The target is a PemK family transcriptional regulator from bacteria, and the chain shown may be only one domain of it. PemK-family proteins are best known as the toxin halves of bacterial toxin-antitoxin pairs.

Target sequence: MAGLICRGEIRWYKFSKPDKKRPVLVLTRATHIEYLKTVTVAPITSAIREVPSQVHLSIEDGLQNDCVVNLDHLRTVEKSHLGSLIATLSNDRLVEIKIAILYALGF

The binder is a nanobody, a single antibody domain that reaches its target through three loops, CDR1, CDR2 and CDR3. Residues are counted straight along each chain, not by an antibody numbering scheme.

Starting design: QVQLVESGGGSVQAGGSLRLSCAASGTTDLRVIEGWFRQAPGKEREGVAALNLISGKTYYADSVKGRFTVSLDNAKNTVYLQMNSLKPEDTALYYCAASLGSYRNYLSPDLMDYWGQGTQVTVSA

Predicted structure:
Amino acid sequence: MAGLICRGEIRWYKFSKPDKKRPVLVLTRATHIEYLKTVTVAPITSAIREVPSQVHLSIEDGLQNDCVVNLDHLRTVEKSHLGSLIATLSNDRLVEIKIAILYALGF
Amino acid sequence: QVQLVESGGGSVQAGGSLRLSCAASGTTDLRVIEGWFRQAPGKEREGVAALNLISGKTYYADSVKGRFTVSLDNAKNTVYLQMNSLKPEDTALYYCAASLGSYRNYLSPDLMDYWGQGTQVTVSA
Repeated sequence: MAGLICRGEIRWYKFSKPDKKRPVLVLTRATHIEYLKTVTVAPITSAIREVPSQVHLSIEDGLQNDCVVNLDHLRTVEKSHLGSLIATLSNDRLVEIKIAILYALGF
Repeated sequence: QVQLVESGGGSVQAGGSLRLSCAASGTTDLRVIEGWFRQAPGKEREGVAALNLISGKTYYADSVKGRFTVSLDNAKNTVYLQMNSLKPEDTALYYCAASLGSYRNYLSPDLMDYWGQGTQVTVSA
């Protein structure tokens, strides 16, 4: 069983279709995450499109290469299936994530 | 919708200073980047200075580093460009622009979503 999962963590996750391992950003609020079976995540991809629904990440965020968090592709995943920790985003970066979520969902 | 209004342009002798203001109104809470751009006659619009409104990180074109400073007044929802040691080659129409996206390049005009009308800066020799 993985350790405590926290919002803002970037972790490995293996998607079943396609059968591919990708980093994901954990988004589910901290106050209830320990009681939930599933969490909301956003995938991280090297397919950069320079749109407001994507947040650019780099080595400064703890990643190996330039990539983006894709807030157009929010997913619900089993918490127990989240893999090892890659990095944790700062509070400022999470504000940028919030803005991208609001854009992506049209709020 | 974001509306951007520049002010503070004018004429000044070389070596002088000006401070440009960009007041933002409308649905402003989703902006990530705000910056200053300029266009001289016969030239393409170029990035001058930009600010990440969340982190406070700044970026400057090489031609203005050490002379220009970009800053934010959150209470007034206004970004300033302090321009010191002005040169005749700084003469241009100066635009404020804002982007909703969190990108790598702060000074790319192509990534800006909202633009002001511009304010003229003229620096005489």

Every structure and every binding outcome below was computed, not measured, so each is a prediction.

In its modelled pose, the starting nanobody sat on a patch of the target that mixed greasy and acidic residues. From CDR1, the binder's Leu30 and Val32 leaned on the target's Ile99, with Leu30 also reaching Leu102. From CDR2, the binder's Ile54 lay against the target's Asp92, Val95, Glu96 and Ile99. CDR3 covered the rest. Its Leu100 met the target's Pro52 and Tyr103, its Tyr103 met Glu50 and Val51, and its Leu111 also rested on Glu50. The binder's Ser102 hydrogen-bonded to the target's Arg93 and Glu96 and paired backbone to backbone with His56, while the binder's Arg104 formed a salt bridge with Asp66. This design was the first parent, the best design so far, against which each candidate was compared.

### Candidate 1: S102T

Versus the parent, the S102T variant was predicted to be much the weaker binder, so the parent stayed. In the parent, the binder's Ser102 touched the target's Val55 and Glu96, hydrogen-bonded to Arg93 and Glu96, and made the backbone pairing with His56. With threonine, the model no longer placed this residue reliably, so its new contacts cannot be read. Threonine keeps the hydroxyl but adds a methyl group, and a likely reason is that this crowded spot had no room for it.

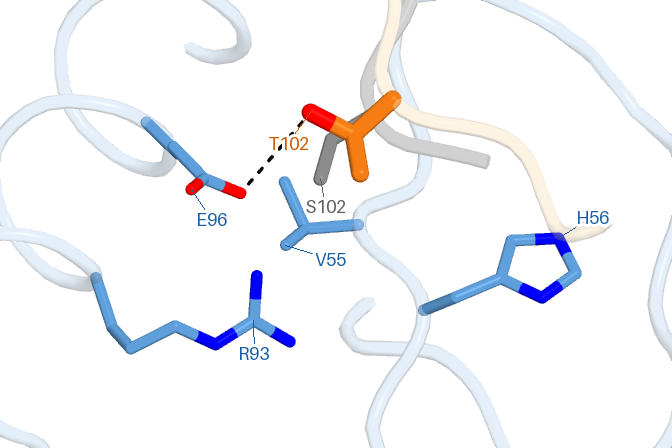
Close-up of S102T, with the old side chain in gray, the new one in orange and the target's Val55, His56, Arg93 and Glu96 in blue. The close-ups each come from a single predicted structure, whose polar contacts are dashed; the description keeps to bonds found in a majority of the models.

### Candidate 2: L100I

With L100I in place, predicted binding to the target was enhanced, and this variant became the new parent. Position 100 lies in CDR3, where the binder's leucine had rested on the target's Pro52 and Tyr103. Isoleucine, equally greasy but branched closer to the backbone, kept both neighbors. Elsewhere, the binder's Leu30 and Ile54 lost their close contact with the target's Ile99. The contacts therefore do not explain the gain; they show only that isoleucine suited this greasy spot.

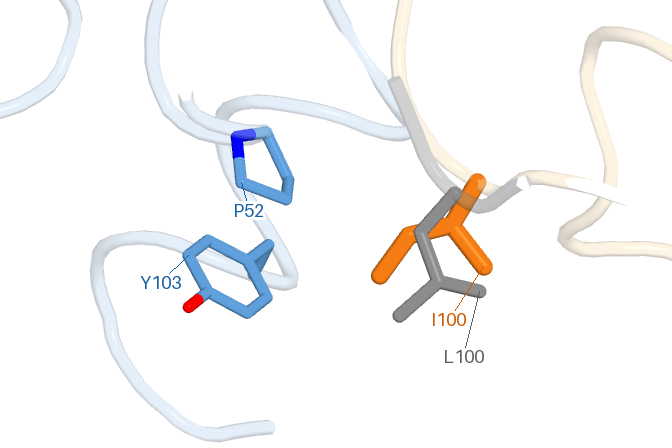
Close-up of L100I beside the target's Pro52 and Tyr103.

### Candidate 3: R104L

The substitution R104L rendered the binder far less potent at binding the target, according to the prediction, and it was not kept. The parent's Arg104, in CDR3, lay against the target's His56 and held a salt bridge with Asp66. Leucine still touched His56 but has no charge, so the salt bridge was gone. Losing that charge pairing is the probable reason for the large drop.

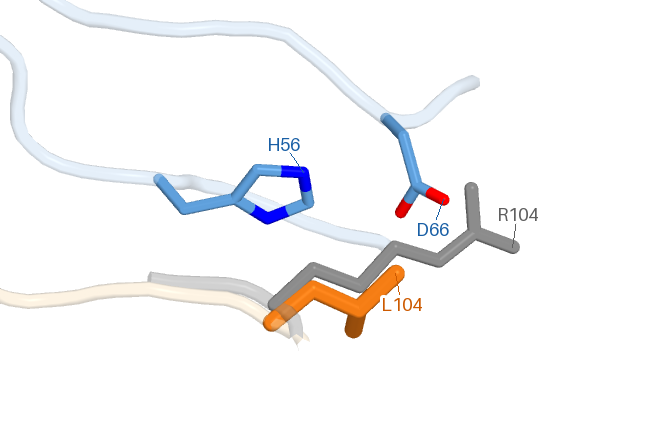
Close-up of R104L, with the target's His56 and Asp66.

### Candidate 4: R104Y + L111H

Swapped into the parent together, R104Y + L111H were predicted to impair binding severely, and the parent stood. The binder's Arg104 had bridged to the target's Asp66 and touched His56, while its Leu111 had rested on Glu50. Neither new side chain was placed with any certainty. Tyrosine cannot replace arginine's positive charge, which may have contributed, but the pair was tried together and the loss cannot be divided between them.

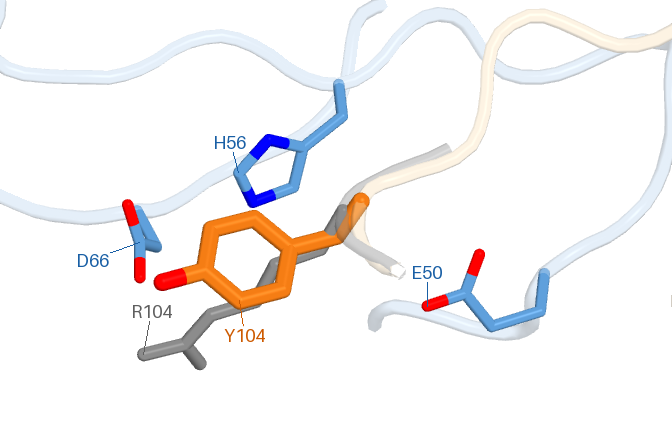
Close-up of R104Y, with the target's Glu50, His56 and Asp66.

### Candidate 5: Y106P

This candidate carried Y106P, and it was predicted to underperform the parent by a wide margin, so it was dropped. The binder's Tyr106, in CDR3, had no lasting contact with the target, and neither did the proline. The damage appeared nearby: the binder's Val32 lost Glu96, and its Ser102 lost both Val55 and the backbone pairing with His56. Proline restricts the backbone, so it may have disturbed the shape of the loop that positions Ser102.

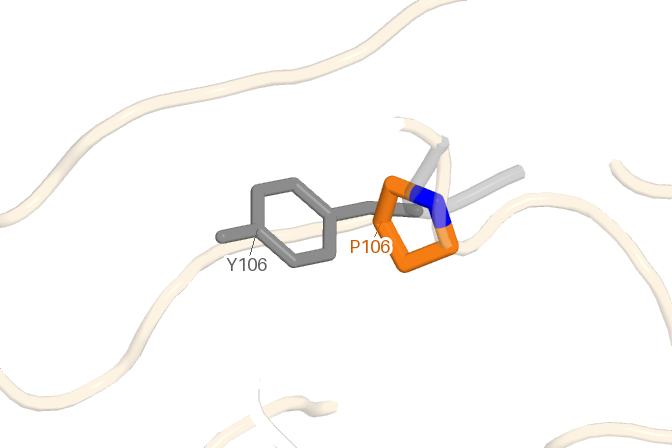
Close-up of Y106P, where no target residue is close enough to be drawn.

### Candidate 6: L30G + D110S

When L30G + D110S were introduced into the parent, predicted binding to the target improved, and the double variant became the new parent. By this stage the binder's Leu30, in CDR1, only grazed the target's Ile99 and Leu102; glycine kept a faint touch on Ile99 alone. Position 110, in CDR3, had no stable contact with the target as aspartate or as serine. Nothing in these contacts accounts for the gain, and the two substitutions must share the credit.

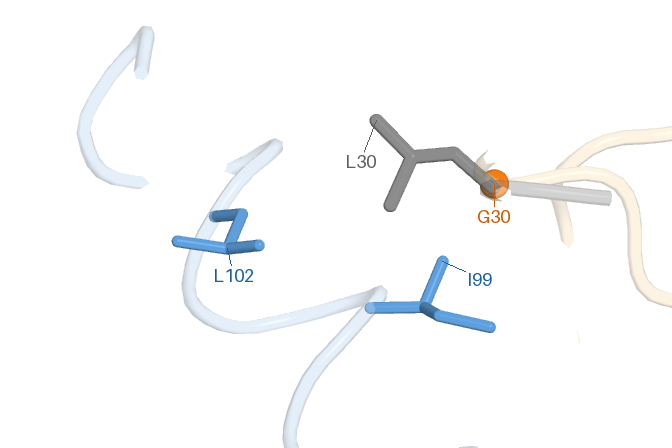
Close-up of L30G, with the target's Ile99 and Leu102.

### Candidate 7: Y106P

Versus the new parent, the Y106P variant was again predicted to be much the weaker binder, and the parent was retained. Here the binder's Tyr106 had brushed the target's Glu96, a touch that proline did not keep. The binder's Asn52 also lost its hydrogen bond to Glu96, and Ser102 again lost Val55 and the backbone pairing with His56. The same inference holds as before: a stiffer backbone at 106 probably upset the loop around it.

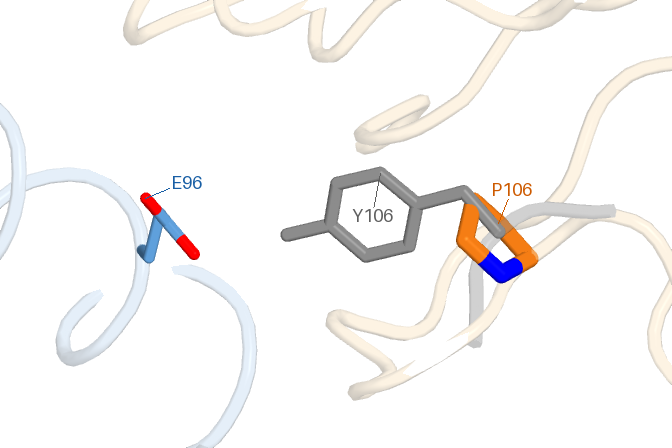
Close-up of Y106P, with the target's Glu96.

### Candidate 8: G101M + L111N

With G101M + L111N in place, predicted binding to the target was greatly diminished, and neither substitution was carried forward. The binder's Gly101 had made slight contact with the target's Pro52, and its Leu111 had covered Glu50. The model could not settle either replacement. Methionine brings bulk where there was no side chain, and asparagine brings polarity where there was grease. Either change could have done the harm, and this candidate cannot separate them.

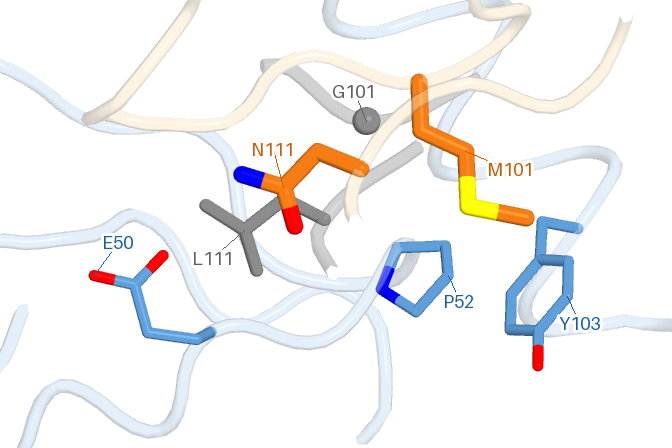
Close-up of G101M and L111N, with the target's Glu50, Pro52 and Tyr103.

### Candidate 9: R104G

The substitution R104G rendered the binder far less potent at binding the target, by prediction, and the parent remained. The parent's Arg104 touched the target's His56 and Asp66 and held its salt bridge with Asp66. Glycine has neither the charge nor the reach to do this, and its position in the model was not dependable. The absent charge is the likeliest reason, in keeping with R104L.

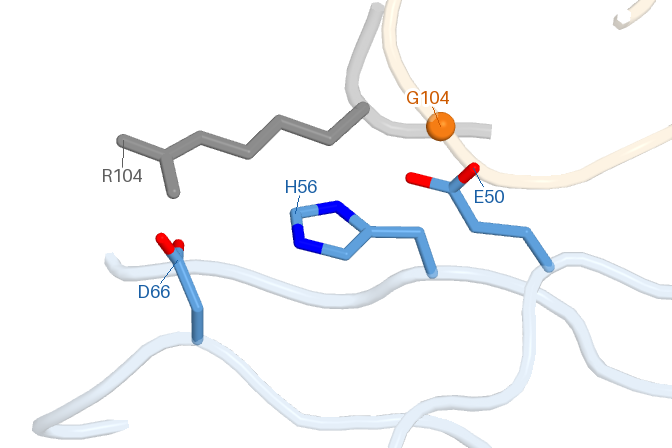
Close-up of R104G, laid onto the earlier design's pose, with the target's Glu50, His56 and Asp66.

### Candidate 10: Y106L + L111V

Swapped into the parent, Y106L + L111V were predicted to impair binding badly, and the parent stayed in place. The binder's Tyr106 had only skimmed the target's Glu96, while its Leu111 had rested on Glu50. Both new residues were left without a trustworthy position. Leucine lacks tyrosine's aromatic ring, and valine is shorter than leucine, so some fit may have been lost at either site. Which one mattered more is unknown.

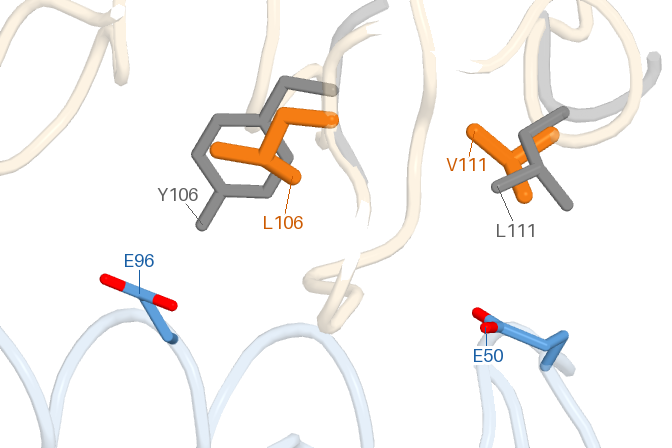
Close-up of Y106L and L111V, with the target's Glu50 and Glu96.

### Candidate 11: I33Y

This candidate carried I33Y, and it was predicted to outperform the parent, so it became the new parent. Position 33 belongs to CDR1, and neither the old isoleucine nor the new tyrosine held a stable contact with the target. The one change recorded at the interface was in CDR2, where the binder's Ser55 now met the target's Asp92. Any benefit of the tyrosine was therefore probably indirect, and the contacts do not show how it arose.

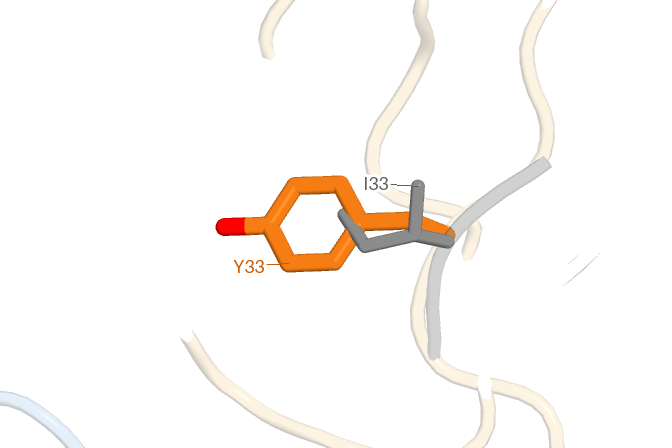
Close-up of I33Y, where no target residue is close enough to be drawn.

### Candidate 12: G30F + D113E

When G30F + D113E were introduced into the parent, predicted binding to the target declined, and the parent was kept. The binder's Gly30 had grazed the target's Ile99; phenylalanine settled against Leu102 instead. At position 113, aspartate had no lasting contact, while glutamate lightly touched Pro52. More contact did not bring better predicted binding. The large ring may have fitted poorly, but the paired substitutions leave the cause open.

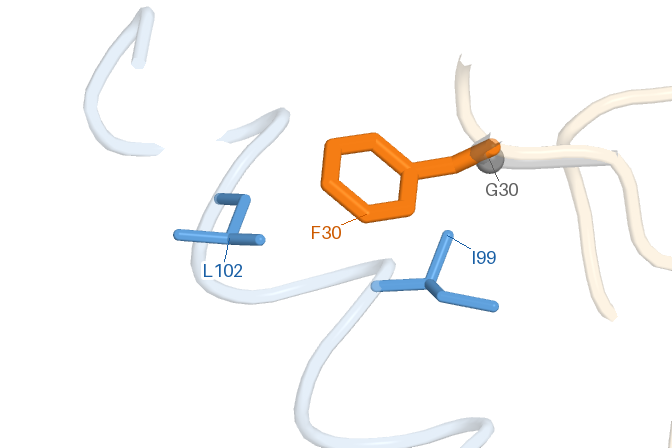
Close-up of G30F, with the target's Ile99 and Leu102.

### Candidate 13: I54V

Versus the parent, the I54V variant was predicted to be the weaker binder, so isoleucine stayed. The binder's Ile54, in CDR2, rested on the target's Asp92, Val95 and Glu96, and valine touched the same residues. The binder's Ser102 even gained a hydrogen bond to Arg93. Valine is one carbon smaller, so it may have filled the spot less fully.

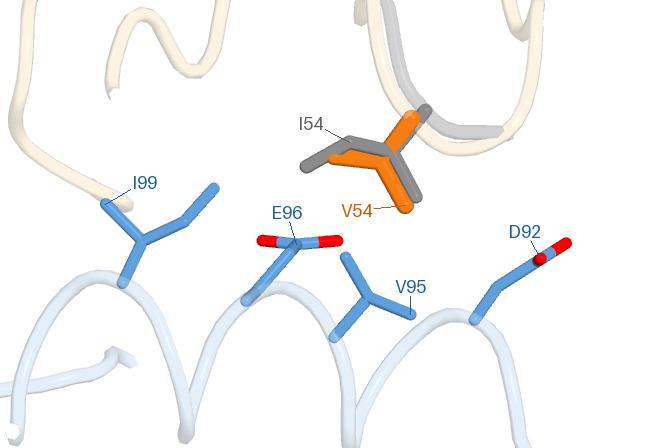
Close-up of I54V, with the target's Asp92, Val95, Glu96 and Ile99.

### Candidate 14: I54R

With I54R in place, predicted binding to the target was strongly diminished, and the parent was unchanged. Where the binder's isoleucine had covered the target's Asp92, Val95 and Glu96, arginine kept only Val95. Acidic neighbors might seem to invite a positive charge, yet no salt bridge appeared. The likely cost was putting a long, charged chain where a compact greasy one had fitted.

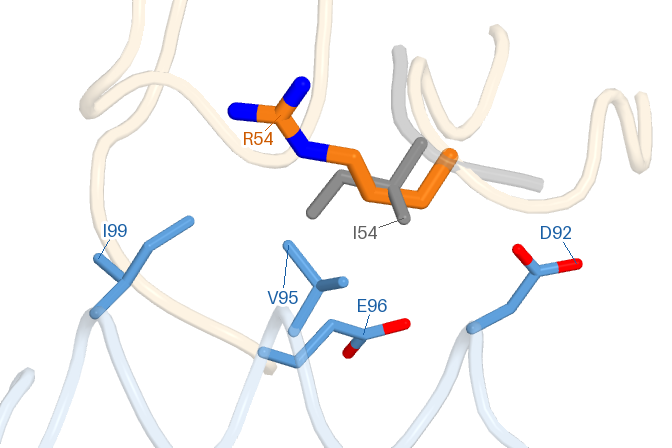
Close-up of I54R, with the target's Asp92, Val95, Glu96 and Ile99.

### Candidate 15: G30S

The substitution G30S rendered the binder neither more nor less potent at binding the target, as far as the prediction could tell, and the parent was kept. Glycine and serine at this CDR1 position both made only faint contact with the target's Ile99. Serine is small too, which probably explains why so little changed.

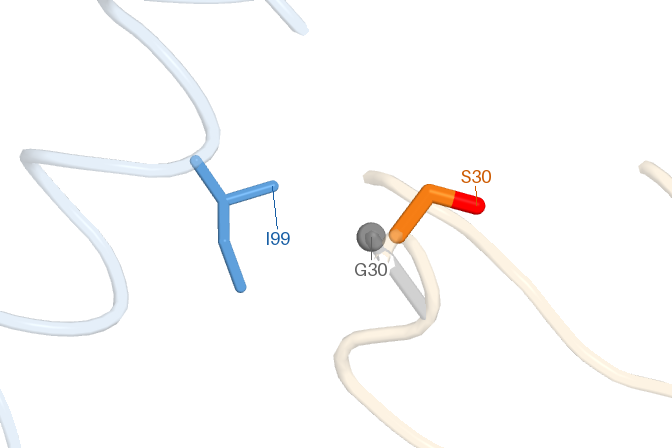
Close-up of G30S, with the target's Ile99.

### Candidate 16: S102R + Y103I

Swapped into the parent, S102R + Y103I were predicted to impair binding severely, and the parent was not replaced. The binder's Ser102 had touched the target's Val55 and Glu96, hydrogen-bonded to Glu96, and paired with His56 through its backbone; its Tyr103 had covered Glu50 and Val51. Neither replacement could be placed confidently. Arginine is far bulkier than serine, and isoleucine lacks an aromatic ring, but the two effects cannot be told apart.

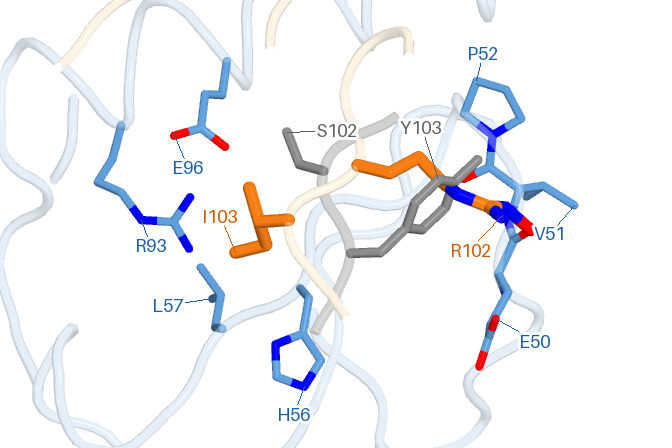
Close-up of S102R and Y103I, with the target's Glu50, Val51, Pro52, His56, Leu57, Arg93 and Glu96.

### The best design and what the target wants

The best design was the parent left standing after the last candidate, carrying L100I, L30G, D110S and I33Y. It was predicted to bind far better than the starting design.

Best design: QVQLVESGGGSVQAGGSLRLSCAASGTTDGRVYEGWFRQAPGKEREGVAALNLISGKTYYADSVKGRFTVSLDNAKNTVYLQMNSLKPEDTALYYCAASIGSYRNYLSPSLMDYWGQGTQVTVSA

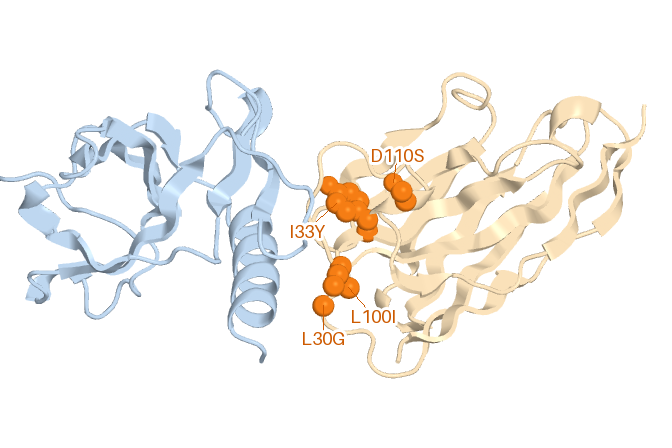
The whole complex, with the target in pale blue, the binder in pale orange and the side chains that differ from the start as orange spheres.

The predictions favor a binder that leaves the center of CDR3 largely intact. Position 104 wants arginine, whose positive charge pairs with the target's Asp66: leucine and glycine each lost heavily alone, as did tyrosine alongside a second substitution. Position 102 wants a small serine beside the target's Val55, His56 and Glu96. Even threonine was costly there, and arginine failed in company with Y103I. Tyrosine at 103 and leucine at 111 cover the target's Glu50 and look worth keeping, though both were tested only in pairs.

At position 54, the predictions favor a greasy side chain of isoleucine's size against the target's Asp92, Val95 and Glu96. Valine was worse and arginine much worse. Position 100 suits isoleucine, next to the target's Pro52 and Tyr103. Position 30 tolerates glycine or serine equally, while phenylalanine came with a loss it shared with D113E.

Positions with little direct contact still deserve care. Tyrosine at 33 helped, for reasons the contacts do not reveal, and proline at 106 was harmful in both parents tested. Above all, the predictions advise against removing the charge at 104, adding bulk at 102, or putting a charge at 54.